# A minibinder against a winged helix-turn-helix regulator from Zhenhengia

Target sequence: MTLAIQIFKALSDETRVTILLLLAQQNVCAKGISKRLNISEAAVSQHIKILKEAGIIIGYKQGYRVHYSVNEDTLNTLITFINDLKVSVSSVKDTSCPMRENCPKTCCHLKTQGGE

Starting binder sequence: QSVADLSPEERRILRRSMRRFFRILIRLIVRRALSDGIMNRAEARVLRDELREYFRGIMRAAGLPDEDDAA

Predicted complex (target, then binder):
Amino acid sequence: MTLAIQIFKALSDETRVTILLLLAQQNVCAKGISKRLNISEAAVSQHIKILKEAGIIIGYKQGYRVHYSVNEDTLNTLITFINDLKVSVSSVKDTSCPMRENCPKTCCHLKTQGGE
Amino acid sequence: QSVADLSPEERRILRRSMRRFFRILIRLIVRRALSDGIMNRAEARVLRDELREYFRGIMRAAGLPDEDDAA
């Protein structure tokens, strides 16, 4: 609830989405972001603060600078949130177990194990 | 966290924020495709419209249609 709102609010800015997409491909420091996006390091710093406070990126030390990477747990949470929305609509109409291979033997019939 | 557990104000904020995010994503995807020469402008327009409809479908399935949605 609060986490999803914070994430989407932080991503309601084109510069911050661009930063996220850049960091999804390579981990860079604020200067690297500034060069790639052609914006000041001060502006990058402000955007980084917002993204970090929303838990979307993490900073770590590498050499003499702090580098940033995407927080994969936060992205997975967002992906799960979106998937749960779609699954919730389907689950109202379908009560079958979505993970048959992972269910206890008493949950599912074994007829799908044959691989037909 | 279900959308149904959100207050009306929280739902409105989430809807607005998700719509802005999707609109930004569409812009960046289309700009990248044009910049990389993958698509011409006519093809990019078709892609943009398809992405808009796709994200609109996600918002509807989530119970977050337009705030001004007519009855």

The target is a winged helix-turn-helix transcriptional regulator from Zhenhengia, possibly one domain of it. The binder has 71 residues. Its first helix lies along a largely nonpolar target surface formed by Ile5, Phe8, Leu11 and Val17, bordered by Lys9, Ser12 and the acidic Glu14. Its second helix reaches target Leu85.

All structures and binding effects here are computed, not measured. Every swap is made in the binder, and each mutant is compared with the template, the best design so far.

## Helix 1 and the periphery of the interface

Swapping leucine 6 to tyrosine, isoleucine 13 to leucine and serine 17 to tyrosine is predicted to benefit binding. Tyr17 retains the serine's contacts with target Phe8 and Lys9 and its backbone hydrogen bond to Ser12, and also reaches Ile5. As the pose shifts, Tyr6 and Leu13 give up target Met1 and Lys9 for glancing contacts with Phe81 and Ile5, respectively. The ring at 17 may bury more surface, though this mutant cannot apportion credit. It becomes the template.

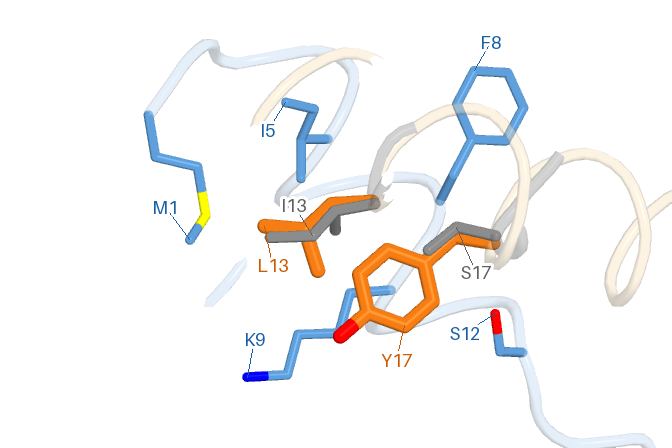
Serine 17 to tyrosine and isoleucine 13 to leucine near target Ile5, Phe8 and Lys9, with old side chains gray, new ones orange and target residues blue. Each close-up shows one of several predicted models, with close polar atoms joined by dashes; the text follows the consensus of the predictions, so the two can differ.

Binding with leucine 51 to tryptophan is expected to hold. Neither side chain on helix 2 engages the target steadily. A shifted pose adds contacts elsewhere, including binder Leu25 against target Leu21, without net benefit, and the swap is not kept.

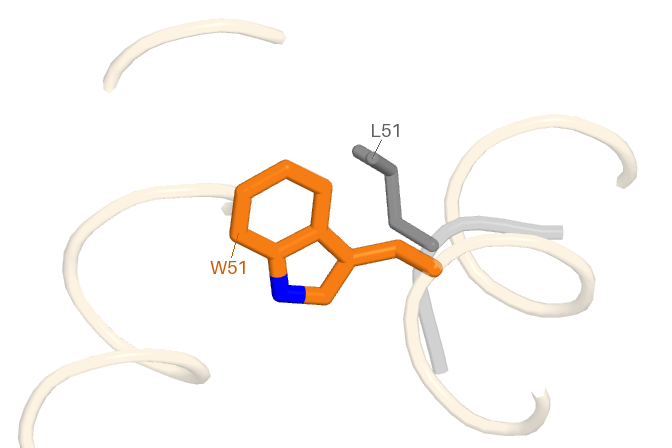
Leucine 51 to tryptophan, with no target residue near enough to draw.

The affinity of the aspartate 49 to arginine mutant is estimated to be close to the template's. The pose moves, but neither residue has a lasting target contact, which may be why reversing the charge matters little. Asp49 stays.

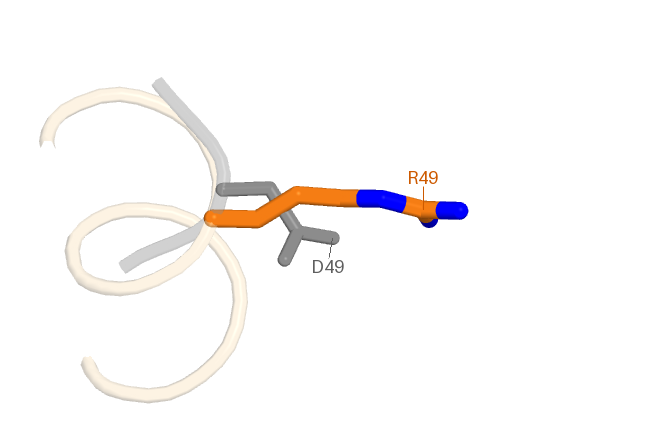
Aspartate 49 to arginine, with no target residue in range.

The mutant combining glutamate 10 to tyrosine, leucine 14 to tryptophan and isoleucine 29 to tyrosine looks, in prediction, like a long step backward. It yields no reliable complex and is dropped. In the template, Glu10 and Leu14 rest on target Ile5, Leu14 also meets Phe8, and Ile29 has no steady partner. Large rings may crowd this patch.

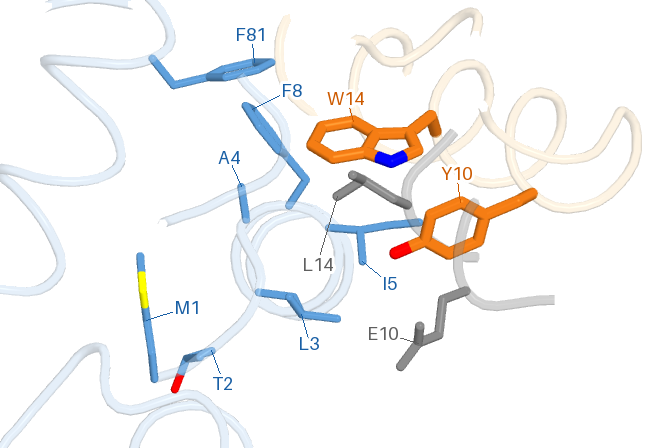
Leucine 14 to tryptophan and glutamate 10 to tyrosine near target Ile5 and Phe8.

Alanine 61 to serine is likely to be neutral for binding. The alanine grazes target Leu85, whereas the serine sits against Val89 in a shifted pose. Either small residue appears to fit this edge, and the template is unchanged.

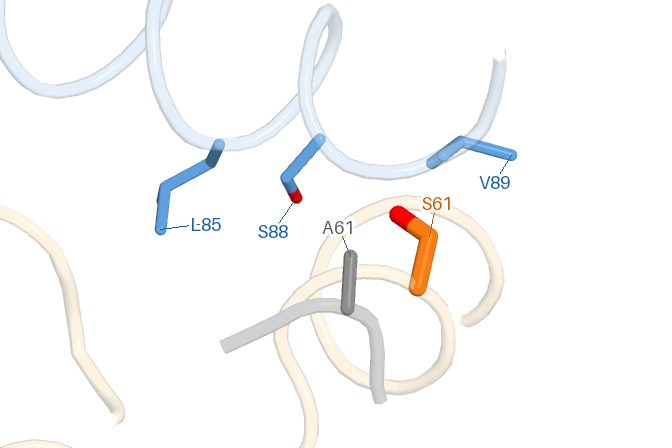
Alanine 61 to serine beside target Leu85 and Val89.

## The surface from target Phe8 to Glu14

Binding with leucine 14 to glutamate, tyrosine 17 to leucine and methionine 18 to leucine is predicted to worsen sharply. All three original residues touch target Phe8, and without them no dependable pose emerges. A carboxylate at 14 would be costly to bury against target Ile5 and Phe8, although the other swaps may contribute. None is kept.

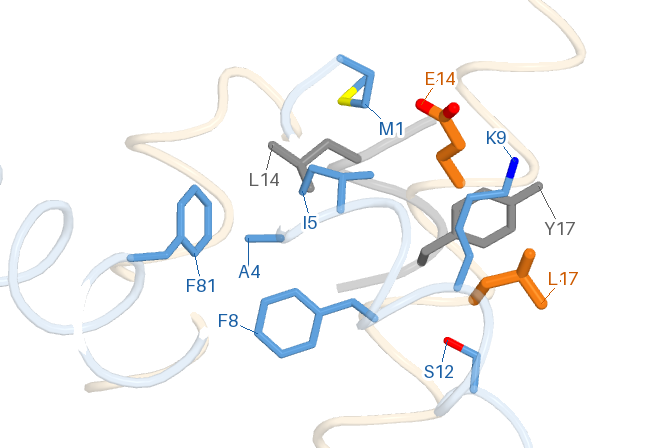
Tyrosine 17 to leucine and leucine 14 to glutamate near target Ile5, Phe8 and Lys9.

With arginine 20 to threonine, isoleucine 24 to arginine and isoleucine 58 to tyrosine, estimated affinity falls far below the template's. Arg20 normally rests on target Ser12, Ile24 spans Ser12, Asp13, Glu14 and Val17, and Ile58 meets Leu85. The mutant cannot be placed with confidence and is discarded. Despite the nearby acids, position 24 may be too confined for arginine.

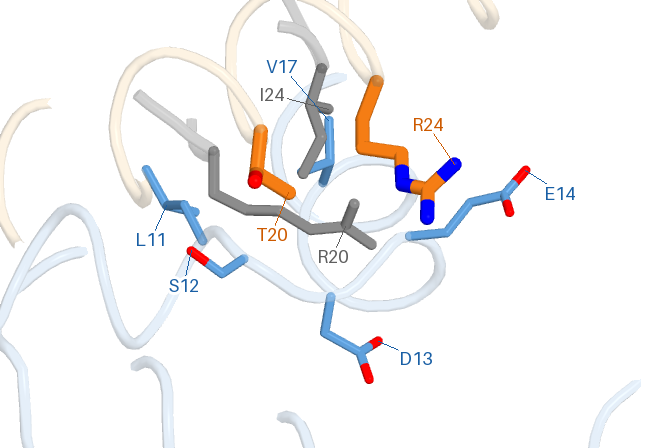
Isoleucine 24 to arginine and arginine 20 to threonine near target Ser12, Asp13 and Glu14.

The mutant carrying isoleucine 24 to valine, isoleucine 29 to arginine and alanine 61 to serine looks like an improvement in predicted binding. In a shifted pose, the shorter Val24 releases target Ser12 but keeps Asp13, Glu14 and Val17. Ser61 brushes target Leu85 and Val89, while position 29 remains without a steady partner. Ser61 alone was neutral, suggesting a role for the other swaps, but the contacts do not explain the gain. This is the new template.

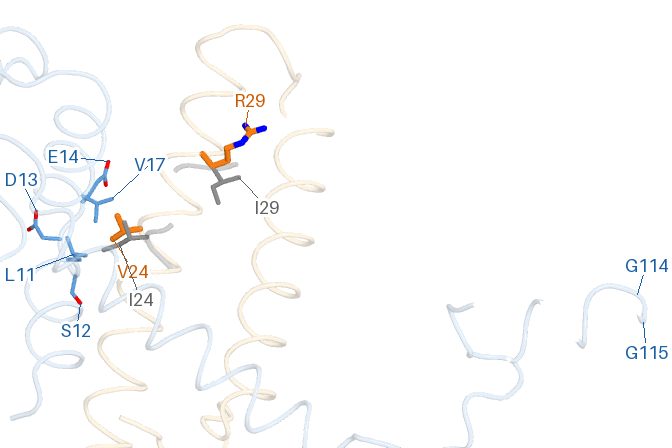
Isoleucine 24 to valine and isoleucine 29 to arginine, with target Asp13, Glu14, Val17 and Gly114 among the residues drawn.

Swapping leucine 14 to isoleucine, phenylalanine 21 to tyrosine and arginine 27 to alanine is likely to be very detrimental to binding. No trustworthy pose results, and the template stands. Leu14 had been lying against target Ile5, Phe8 and Phe81. Tyr21 would bring a hydroxyl into the nonpolar patch of target Phe8, Leu11 and Val17, and Ala27 cannot form the salt bridge to Glu14. Any of these could matter.

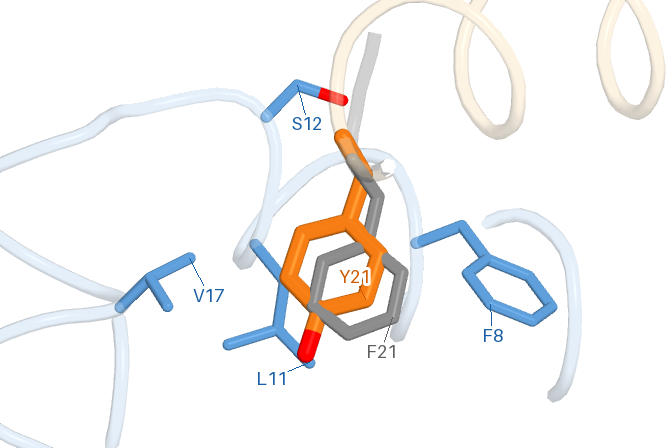
Phenylalanine 21 to tyrosine near target Phe8, Leu11 and Val17.

Binding with tyrosine 6 to leucine, tyrosine 17 to serine and arginine 27 to lysine is expected to worsen greatly. Lys27 preserves the salt bridge to target Glu14, but position 6 leaves Thr2, and binder residues 10, 13 and 17 all lose target Ile5. This end of the interface appears to loosen, and the mutant is set aside.

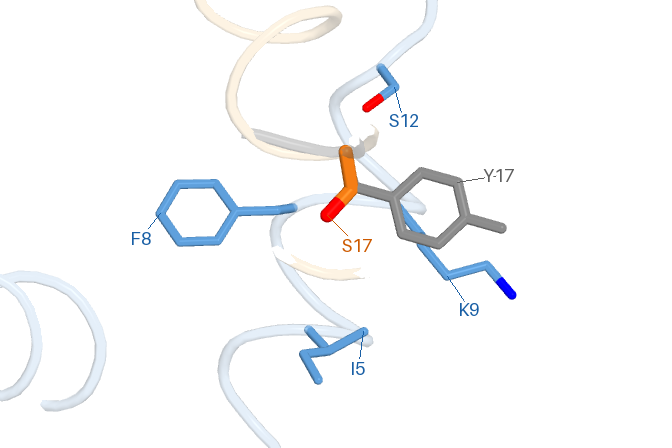
Tyrosine 17 to serine near target Ile5, Phe8, Lys9 and Ser12.

For tyrosine 17 to serine alone, estimated affinity is far lower than the template's. Serine still touches target Phe8 and Lys9 and keeps the backbone hydrogen bond to Ser12, but cannot reach Ile5. This isolates the tyrosine side chain as important, probably because its ring covers nonpolar surface. Tyr17 is retained.

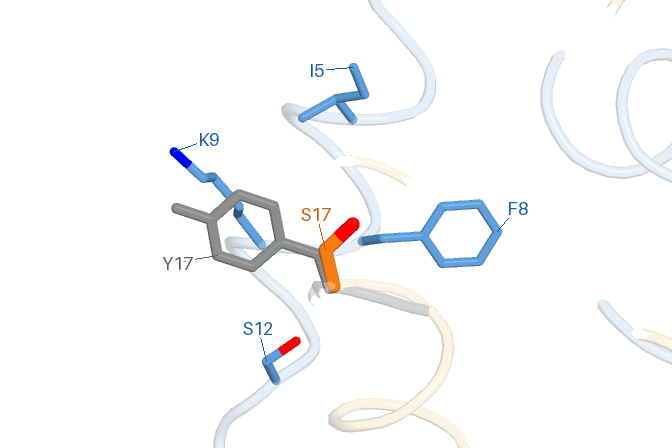
The single swap of tyrosine 17 to serine beside target Ile5, Phe8 and Lys9.

## The binder's loops and the contacts along its helices

The mutant with glutamine 1 to phenylalanine, methionine 18 to tryptophan and arginine 20 to asparagine looks much worse in computed binding. In the template, Gln1 skims target Phe81, Met18 bridges Phe8 and Leu85, and Arg20 lies on Ser12. With no credible mutant pose, the cause is unresolved, and the swaps are dropped.

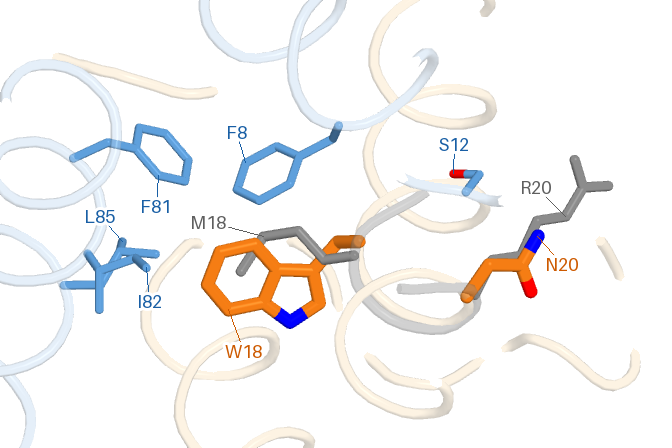
Methionine 18 to tryptophan and arginine 20 to asparagine near target Phe8, Ser12 and Leu85.

Swapping valine 3 to methionine, arginine 31 to aspartate and serine 61 to isoleucine is predicted to harm binding severely. Met3 and Ile61 make firmer contacts, with target Phe81 and Leu85 and with Val89, respectively. However, Asp31 replaces a salt bridge with a like charge beside target Glu14, and binder Tyr17 loses its backbone hydrogen bond. Repulsion plausibly outweighs the added packing, and the template stays.

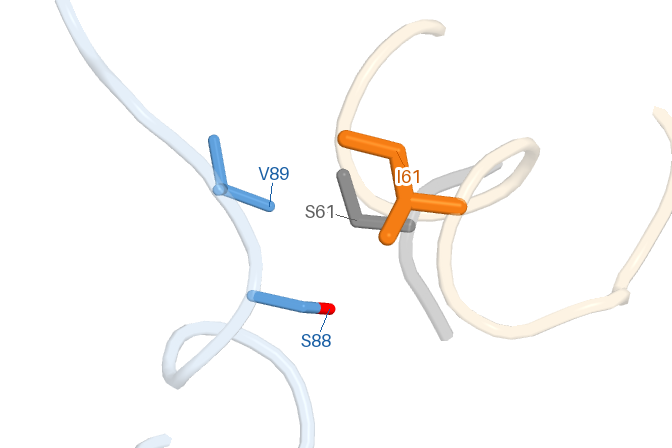
Serine 61 to isoleucine beside target Ser88 and Val89.

Binding with glutamine 1 to methionine, tyrosine 17 to aspartate and arginine 20 to histidine is modelled to deteriorate greatly. The pose becomes uncertain, and the mutant is not kept. Aspartate removes the ring from target Ile5 and Phe8, which may suffice to explain the loss, although the contacts of Gln1 and Arg20 with target Phe81 and Ser12 are also at stake.

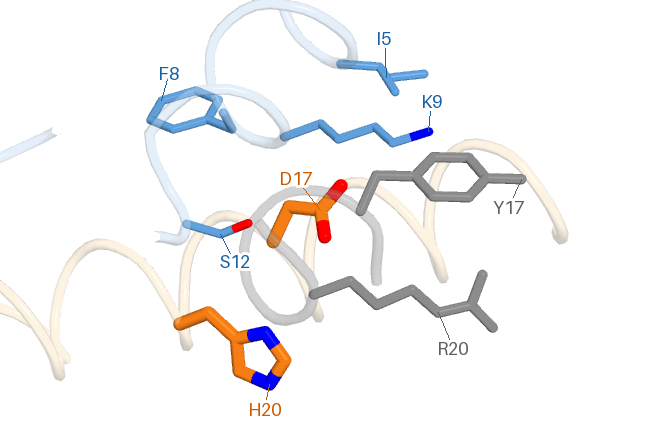
Tyrosine 17 to aspartate and arginine 20 to histidine near target Phe8, Lys9 and Ser12.

With glutamine 1 to tryptophan, leucine 28 to isoleucine and arginine 31 to glutamine, estimated affinity is far below the template's. Trp1 settles on target Ala4, Thr77 and Phe81, Ile28 adds Thr18 to its contacts with Glu14 and Val17, and binder Tyr6 moves from target Thr2 to Met1. Gln31, however, only grazes target Glu14. Even without repulsion, losing this salt bridge may be costly. The swaps are discarded.

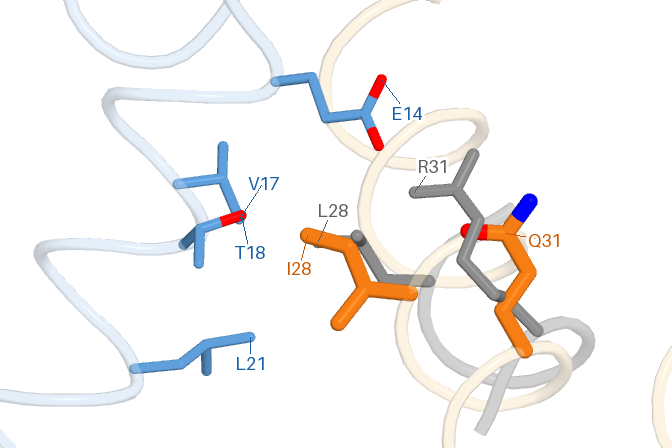
Leucine 28 to isoleucine and arginine 31 to glutamine near target Glu14, Val17 and Thr18.

The mutant with only methionine 18 to tryptophan looks like a wash in predicted binding. Trp18 keeps target Phe8 and trades Leu85 for Ile82. Binder Tyr6 gains a hydrogen bond to target Thr2, while binder Phe21 loses target Val17. The earlier loss involving Trp18 therefore probably required the swap at 1 or 20. Met18 stays.

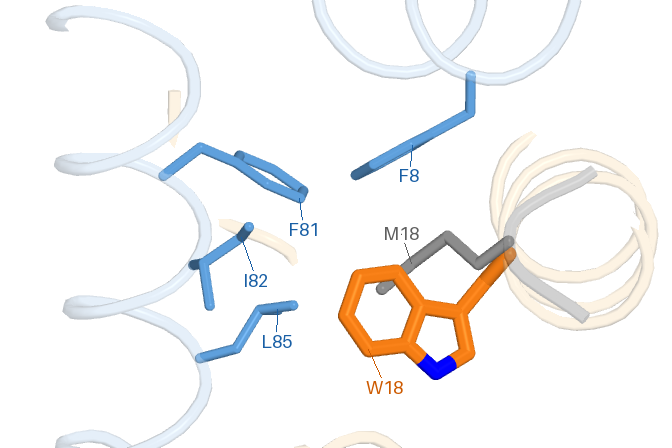
Methionine 18 to tryptophan among target Phe8, Phe81, Ile82 and Leu85.

Swapping tyrosine 6 to histidine, leucine 14 to methionine and leucine 25 to methionine is likely to weaken binding greatly. Met14 keeps target Ile5 but loses Phe8 and Phe81, His6 meets Met1 instead of Thr2, and position 25 still just brushes Val17. As the pose shifts, binder Leu13 leaves target Ile5 and binder Tyr17 loses its backbone hydrogen bond. Leucine's branched shape may fit position 14 better, and the template stands.

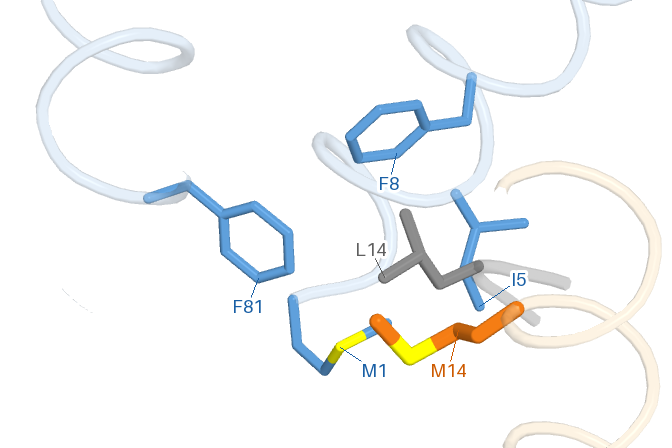
Leucine 14 to methionine near target Ile5, Phe8 and Phe81.

Binding with tyrosine 6 to arginine, tyrosine 17 to glutamine and phenylalanine 21 to arginine is expected to worsen drastically. No convincing complex forms. Polar side chains replace the rings that covered target Thr2, Ile5, Phe8, Leu11 and Val17, probably a poor match for this mostly nonpolar surface. None is carried forward.

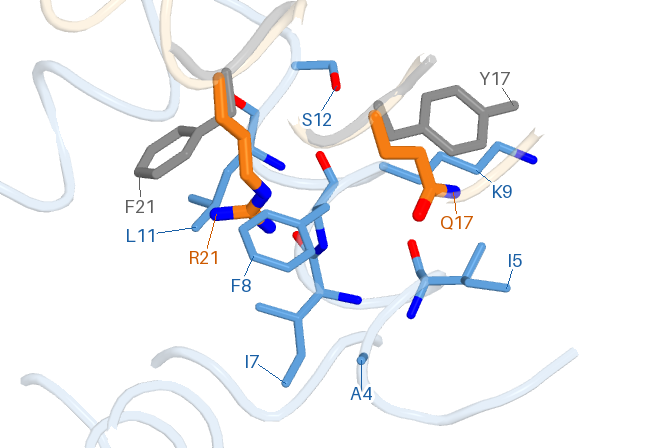
Tyrosine 17 to glutamine and phenylalanine 21 to arginine near target Ile5, Phe8 and Leu11.

The affinity of the proline 65 to leucine mutant is estimated to be higher than the template's. Neither residue at this loop position contacts the target steadily, so the gain has no direct explanation, though removing proline may relax the backbone. The swap is kept.

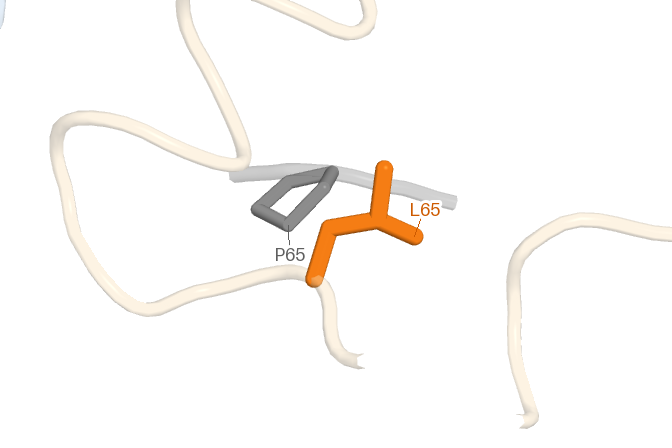
Proline 65 to leucine, with no target residue close enough to show.

## The whole interface

The best design carries Tyr6, Leu13, Tyr17, Val24, Arg29, Ser61 and Leu65. It is predicted to bind far better than the starting binder, with a confidently modelled interface.

Final binder sequence: QSVADYSPEERRLLRRYMRRFFRVLIRLRVRRALSDGIMNRAEARVLRDELREYFRGIMRSAGLLDEDDAA

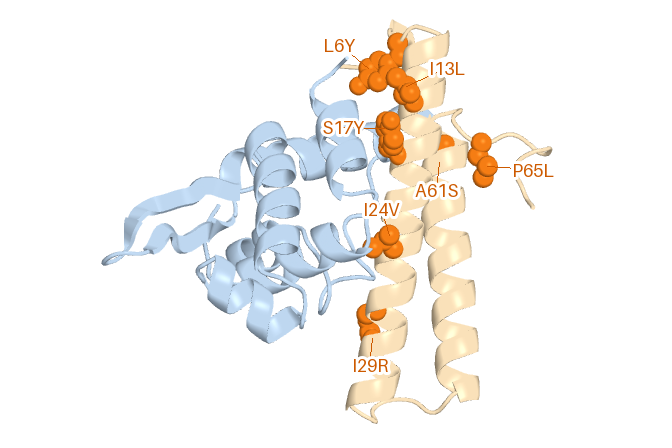
The final complex, with the target pale blue, the binder pale orange and side chains that differ from the start as orange spheres.

The predictions favor a nonpolar face on helix 1: leucine at 14 against target Ile5, Phe8 and Phe81, tyrosine at 17 across Ile5, Phe8 and Lys9, and phenylalanine at 21 on Phe8, Leu11 and Val17. Position 18 accepts methionine or tryptophan. Compact aliphatic residues at 24 and 28 cover target Val17, while arginines at 27 and 31 pair with Glu14.

Around this core, binder Tyr6, Arg32 and Tyr54 hydrogen-bond to target Thr2, Asn102 and Lys86, respectively. Binder Arg20 and Leu25 rest on target Ser12 and Met99, and binder Ile58, Ser61 and Ala62 line the helix bearing target Leu85 and Val89.

The predictions disfavor shrinking Tyr17, the only loss traced to a single swap. Combined swaps also argue against placing charge on the nonpolar face, replacing Leu14, and neutralizing or reversing the positive charge beside target Glu14. Extra packing at the rim does not appear to compensate for losing that salt bridge.